Mutational analysis of a nanobody against a bacterial glutaredoxin family protein

The target was a glutaredoxin family protein from bacteria.

Target sequence: MLMLTLTLFHTDGCHLCEQAWALVEQAGLAGRTRRCDILDDADWLEAYRVRIPVVRDEAGRELGWPFTLAELQAWLAARE

Starting nanobody, numbered sequentially along the chain: EVQLVESGGGLVQAGGSLRLSCVASGITLDDNNHAWYRQPPGNERDWVATIIGRLIFYADSVKGRFTVSRDNAKNTLYLQMNSLEPEDTATYYCWDQAHRIWGQGTLVTVSS

Structure prediction before any mutation:
């Protein structure tokens, strides 16, 4: 249960979400990041429809667009 | 420099229509997520609609009456407002998510 697990909240057709996923891949995190389409869950849609893409860790910390690769990496490093 | 400039507000009778424009400069609209918000007099800004790529989401209060569209040649986002009600009276703003900037707003007043 100490594995890093990230969630990318997204939806198909979201160009910024594709950019965020590319940064997740560049960071080497693709294998540890689940993509959740906000259209699949009413609570996700309400929470994120004006905010996607959003990366969330298992502790509930969120990183919202815009962010760079460096900002993603720094956000991850801030974990304890 | 990234700028958003709203226009098209004015006074209209209930049941009427207006089309608002949001002209973007320094960015291309079809590469970004945008939203319309409105601020009724004496109240907080309320979300109206969001455009994400091809997808458009509307607040329940405006669904079926308001339509967002984009003209890429003019780099302009539109808000077509039909069947206007006095409750729609507000300053309308467009929002650019990638740069976290607002336009200056355009006032819409709906009289009964």
């Amino acid at each position: 249960m100490l594995m890093l697990t990230l969630t990318l909240f997204h939806t198909d057709g979201c160009h910024l979400c594709e950019q965020a996923w590319a940064l997740v891949e560049q960071a080497g995190l693709a294998g540890r990041t689940r993509r959740c389409d906000i259209l699949d869950d009413a609570d996700w849609l309400e929470a994120y429809r004006v905010r996607i893409p959003v990366v969330r860790d298992e502790a509930g910390r969120e990183l919202g667009w815009p962010f760079t690769l460096a900002e993603l990496q720094a956000w991850l490093a801030a974990r304890e | 420099e990234v700028q958003l400039v709203e226009s098209g507000g004015g006074l209209v009778q209930a049941g009427g229509s207006l089309r608002l424009s949001c002209v973007a400069s320094g960015i291309t609209l079809d590469d970004n997520n945008h939203a319309w918000y409105r601020q009724p007099p004496g109240n907080e800004r309320d979300w109206v609609a969001t455009i994400i790529g091809r997808l458009i989401f509307y607040a329940d209060s405006v669904k079926g009456r308001f339509t967002v569209s984009r003209d890429n040649a003019k780099n302009t986002l539109y808000l077509q407002m039909n069947s206007l009600e006095p409750e729609d009276t507000a300053t309308y703003y467009c929002w650019d998510q990638a740069h976290r900037i607002w336009g200056q707003g355009t006032l819409v007043t709906v009289s009964s």

All structures and binding outcomes described here were computed, not measured.

1. Introducing N33E/R100G gave far looser predicted binding than the incumbent, the best design so far, and no reliable pose. In the starting binder, N33 of CDR1 had packed against target L16 and hydrogen-bonded to the backbone of target I52, while R100 of CDR3 had rested on target P66. Glutamate cannot donate a hydrogen bond as asparagine can, and glycine has no side chain to pack, but the two effects could not be separated.

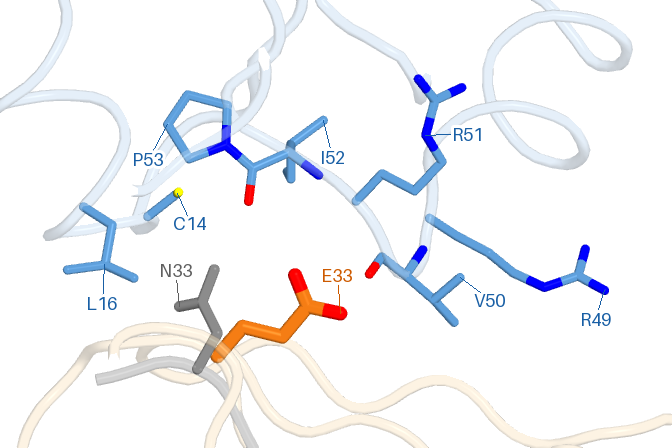
N33E laid onto the starting pose near target L16 and I52, with the old side chain gray, the new one orange and target residues blue. In every panel, a dashed line is a polar contact in that particular model; the text counts only contacts that most of the models share.

2. The Q97Y variant was predicted to bind more loosely than the incumbent. Binder Q97, in CDR3, had hydrogen-bonded to the backbone of target R51 and I52. Tyrosine yielded no dependable model, perhaps because its rigid ring could not bring a polar group to the same backbone atoms.

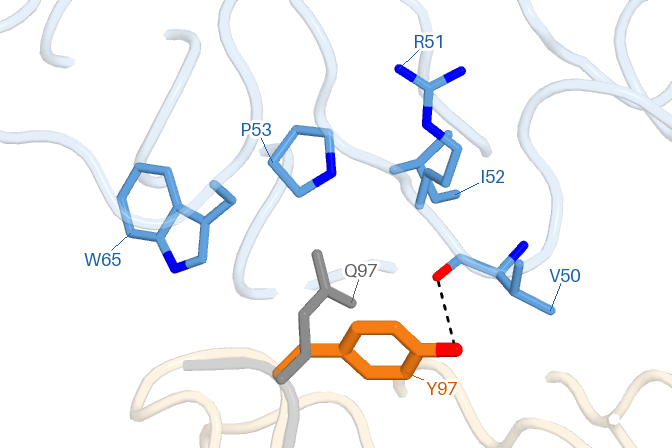
Q97Y beside target R51, I52 and P53.

3. N33L/Q97R was a large predicted improvement, and became the incumbent. L33 exchanged the asparagine's contacts for hydrophobic packing on target V50, while R97 maintained hydrogen bonding to the backbone of target R51 and I52. The pose shifted: framework Y37 gained contact with target V50, framework W47 moved from that valine to target L45, and T50 of CDR2 formed a hydrogen bond to the backbone of target R49. Binder I52 lost contact with target C14, as did binder R100 with target P66. Better enclosure of the valine may have contributed, although neither mutation was tested alone.

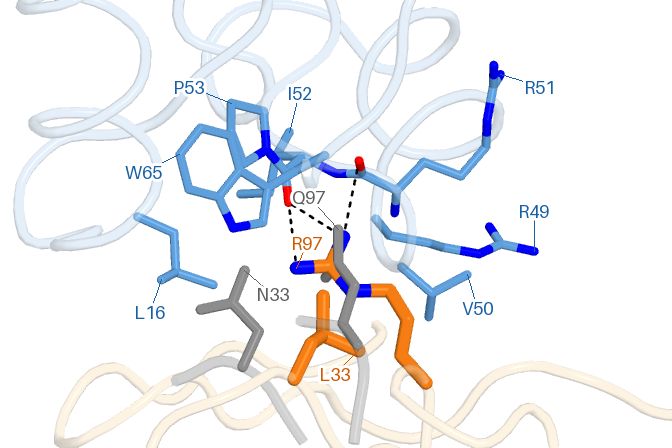
N33L/Q97R around target V50, R51 and I52.

4. W95F likely made the binder far looser than the incumbent. W95, in CDR3, had packed on target V50 together with binder L33 and Y37. Phenylalanine preserved aromatic character but left the pose uncertain, suggesting that the larger indole ring was needed to cover the valine or support its neighbours.

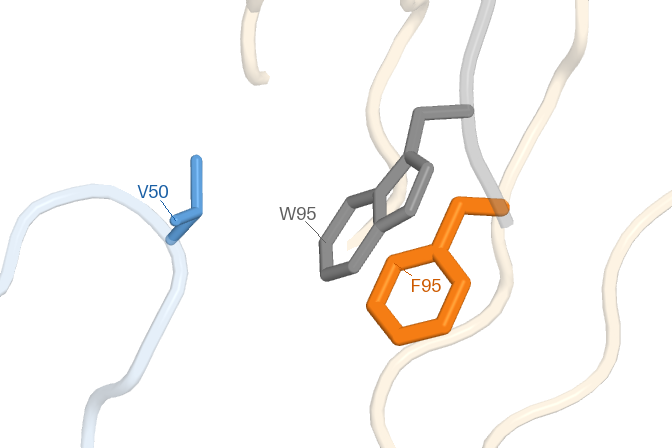
W95F next to target V50.

5. Predicted affinity after N32G was greatly reduced, and the complex could not be modelled with confidence. Binder N32 had only grazed target L16, so direct contact hardly explained the loss. Glycine may have made CDR1 too flexible to hold the adjacent L33 in place.

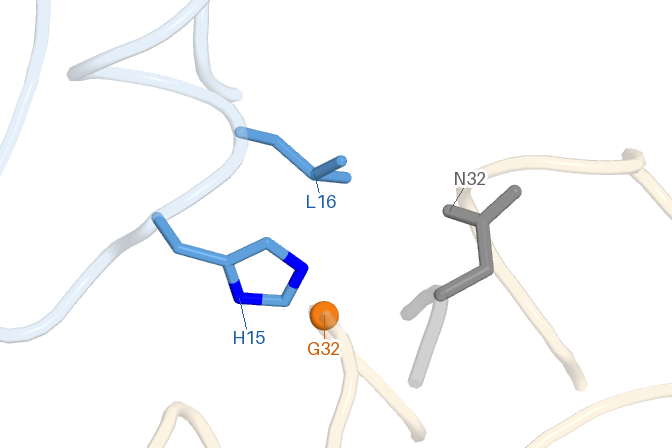
N32G near target H15 and L16.

6. For the L33W variant, computed affinity declined sharply. Binder L33 had fitted against target V50, whereas tryptophan gave no convincing binding mode. Since both side chains are hydrophobic, the probable difficulty was fitting a bulky ring into the space around the valine.

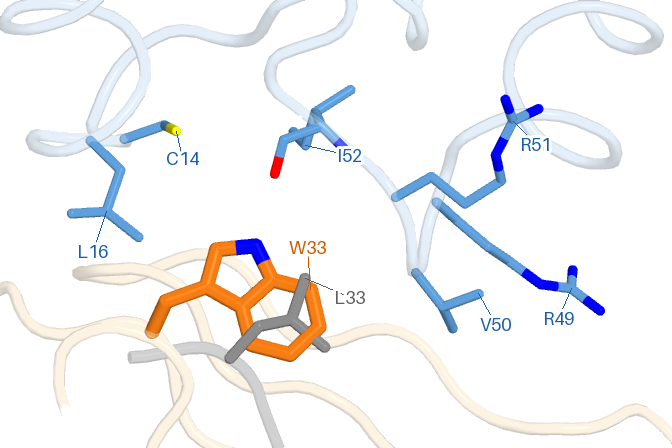
L33W among target L16, V50 and I52.

7. With G53R, modelled binding became much looser. Binder G53, in CDR2, had made only glancing contact with target H15, and no secure pose emerged for arginine. A long side chain may have crowded this approach to the target, or the loop may have required a backbone conformation favored by glycine.

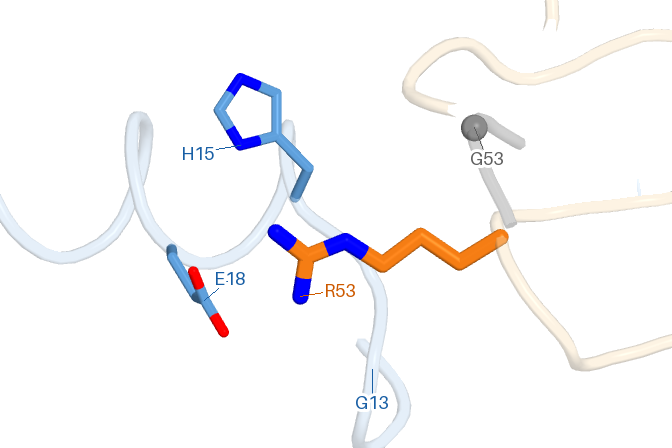
G53R facing target G13, H15 and E18.

8. The I56T variant was predicted to be on par with the incumbent, and was not carried forward. Neither isoleucine nor threonine at this CDR2 position touched the target consistently, which probably explained why added polarity mattered so little.

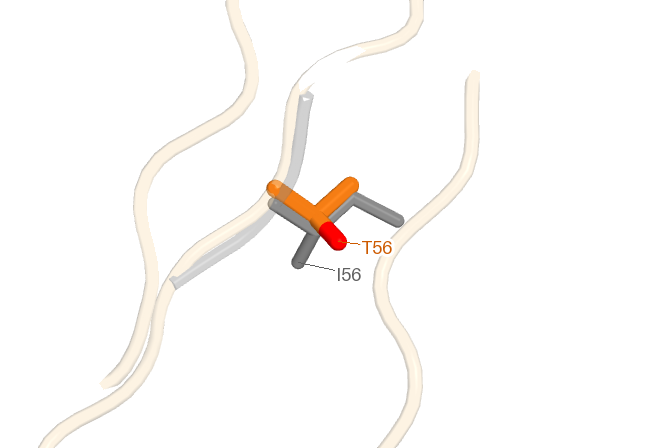
I56T, with no target residue close enough to be drawn.

9. L33W/F57D was a large predicted regression, with no trustworthy pose. Besides replacing the leucine that packed on target V50, it removed the CDR2 phenylalanine that lay against target I38, L39, L45, R49 and I52. A small, charged aspartate would be expected to suit this mostly hydrophobic patch poorly. However, L33W had already caused a large loss alone, so the cost of F57D remained unknown.

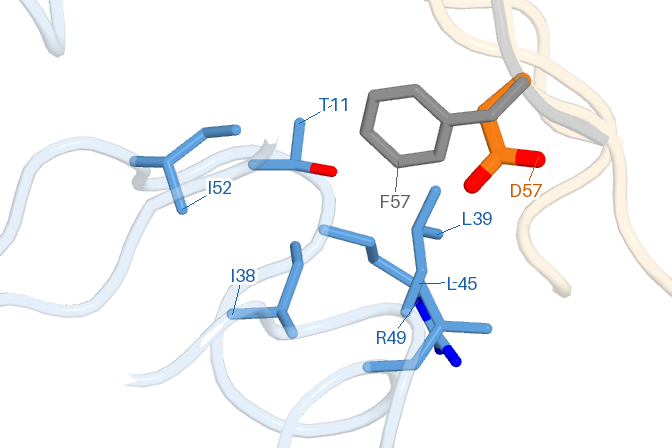
F57D laid onto the incumbent's pose, amid target I38, L39, L45, R49 and I52.

10. R97L likely made the binder much looser, and its placement on the target became unreliable. Binder R97 had hydrogen-bonded to the backbone of target R51 and I52, which a leucine side chain cannot do. Taken with the earlier glutamine and tyrosine, this suggested that the position needed a flexible side chain with a polar tip.

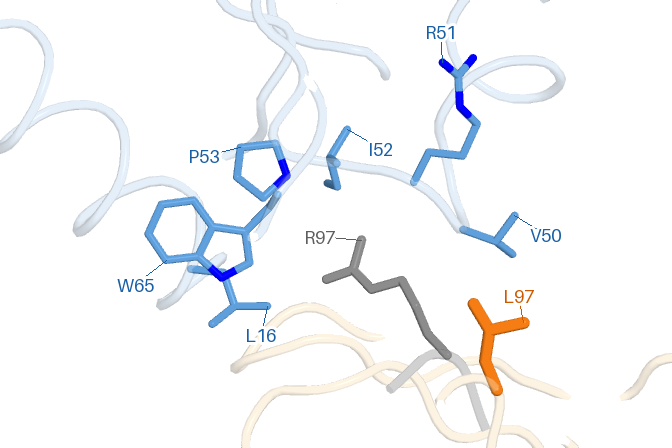
R97L alongside target V50, R51 and I52.

11. Computed affinity after T50L fell steeply, and no pose was well supported. Binder T50 had hydrogen-bonded to the backbone of target R49. Leucine lacks the hydroxyl and takes up more room, so it may have both removed that bond and obstructed the approach of the target loop.

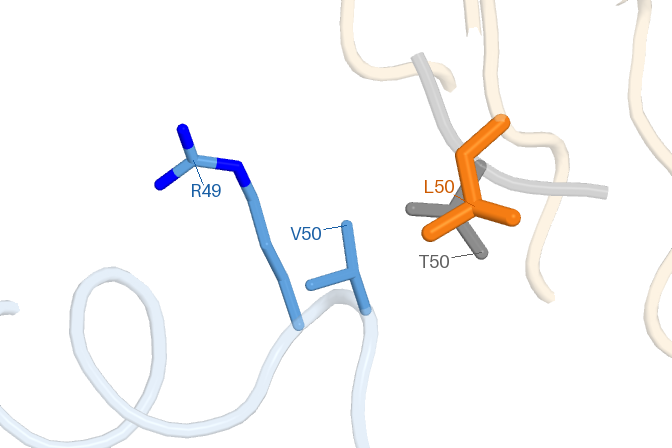
T50L beside target R49 and V50.

12. For L55F/R97P, predicted affinity declined greatly, leaving the binding mode unresolved. Binder L55, in CDR2, had packed on target G13 and C14, where phenylalanine added bulk. Proline removed the side-chain donors with which binder R97 had engaged the backbone of target R51 and I52, and could also have distorted CDR3. Either mutation might have been responsible.

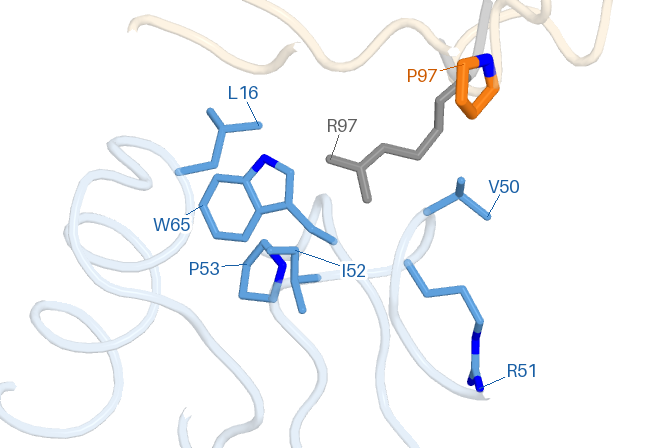
R97P laid onto the incumbent's pose, near target R51 and I52.

13. Introducing L33F/R97K led to far looser predicted binding and no credible pose. Phenylalanine placed a ring where binder L33 had met target V50, recalling L33W. Lysine retained the charge of binder R97 but lacked the broad guanidinium group, which seemed well suited to bridging the backbone of target R51 and I52. The pairing prevented a verdict on either mutation.

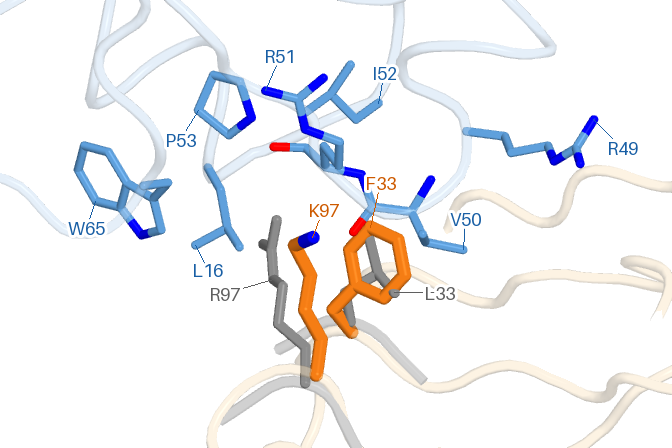
L33F/R97K laid onto the incumbent's pose, around target V50, R51 and I52.

14. The R100N variant was predicted to bind more tightly, and replaced the incumbent. Binder R100 had made no persistent target contact since the shift in trial 3, and asparagine made none either. The contacts therefore did not explain the gain, although an indirect effect on CDR3 conformation or charge was possible.

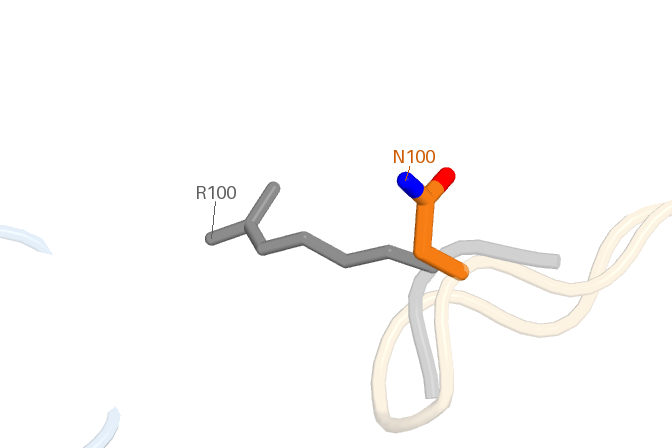
R100N, with no target residue within drawing range.

15. L33Q/W95L was a large predicted regression from the incumbent. Both original side chains had packed on target V50. Q33 instead touched target L16 and hydrogen-bonded to the backbone of target I52, as the starting asparagine had, while L95 made no lasting contact. The pose shifted, with binder W47 returning from target L45 to V50 and binder R97 gaining a hydrogen bond to the backbone of target W65. Binder Y37 lost target V50, and binder T50 lost its bond to the backbone of target R49. The new polar contacts apparently did not compensate for dismantling the hydrophobic cluster, though neither mutation could be blamed individually.

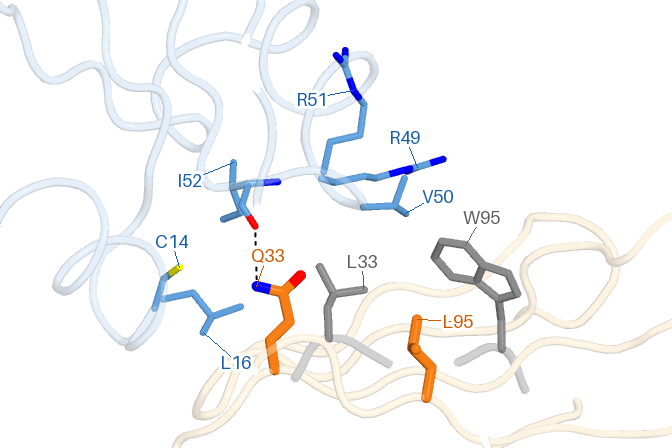
L33Q/W95L near target L16, V50 and I52.

16. R54S likely made the binder neither tighter nor looser, and the incumbent was retained. Neither side chain at this CDR2 position held a stable contact with the target. Elsewhere, binder W47 lost its packing on target L45 without evident cost.

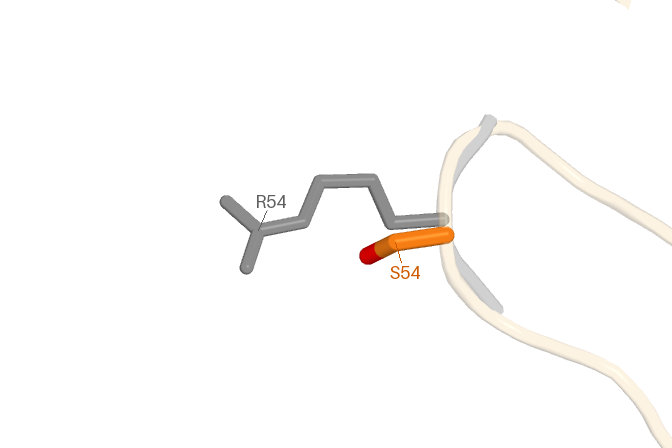
R54S, with no target residue near enough to show.

17. Predicted affinity after L55A improved, and the mutation was kept. Alanine packed on target G13 and C14 as leucine had. In addition, binder R54 formed a backbone-to-backbone hydrogen bond with target G13, and binder F57 gained contact with target T11. The smaller side chain probably allowed CDR2 to settle closer to this target loop.

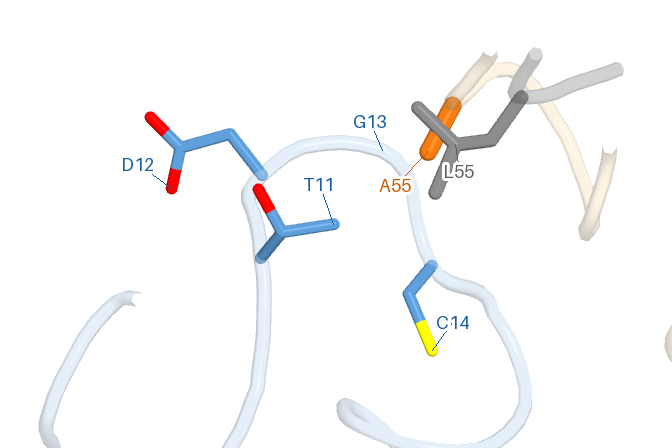
L55A against target T11, D12, G13 and C14.

The best design overall carried N33L/L55A/Q97R/R100N. It had a confidently modelled interface and was predicted to bind far better than the starting nanobody.

Final sequence: EVQLVESGGGLVQAGGSLRLSCVASGITLDDNLHAWYRQPPGNERDWVATIIGRAIFYADSVKGRFTVSRDNAKNTLYLQMNSLEPEDTATYYCWDRAHNIWGQGTLVTVSS

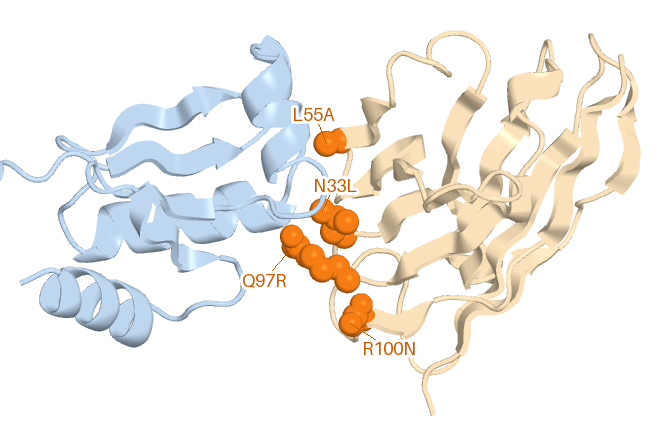
The final complex, with the target pale blue, the binder pale orange and the side chains that differ from the start as orange spheres.

Taken together, the predictions favored a binder that enclosed target V50 in hydrophobic side chains while hydrogen-bonding to the surrounding backbone. Binder L33, Y37 and W95 supplied the enclosure, with a medium-sized aliphatic residue favored at 33 and tryptophan at 95. The small hydroxyl-bearing binder T50 engaged the backbone of target R49, and the long, polar binder R97 engaged that of target V50, R51 and I52. Binder W47 packed on target R49, and the aromatic binder F57 covered the patch around target I38, L39 and L45, although neither was mutated alone.

Near target G13 to L16, the models favored a close approach by CDR2, with small residues at binder positions 53 and 55. Binder G53 and R54 hydrogen-bonded through their backbones to target H15 and G13, respectively, while binder I52 packed on target C14 and L16. Binder positions 54 and 56 tolerated small polar replacements, and asparagine was preferred to arginine at 100 for reasons that remained unclear. In the binder, the predictions argued against glycine at 32, a bulky ring at 33, a smaller side chain at 95, a long one at 53, and leucine or tyrosine in place of the flexible donor at 97. They likewise disfavored trading the hydroxyl at 50 for hydrophobic bulk.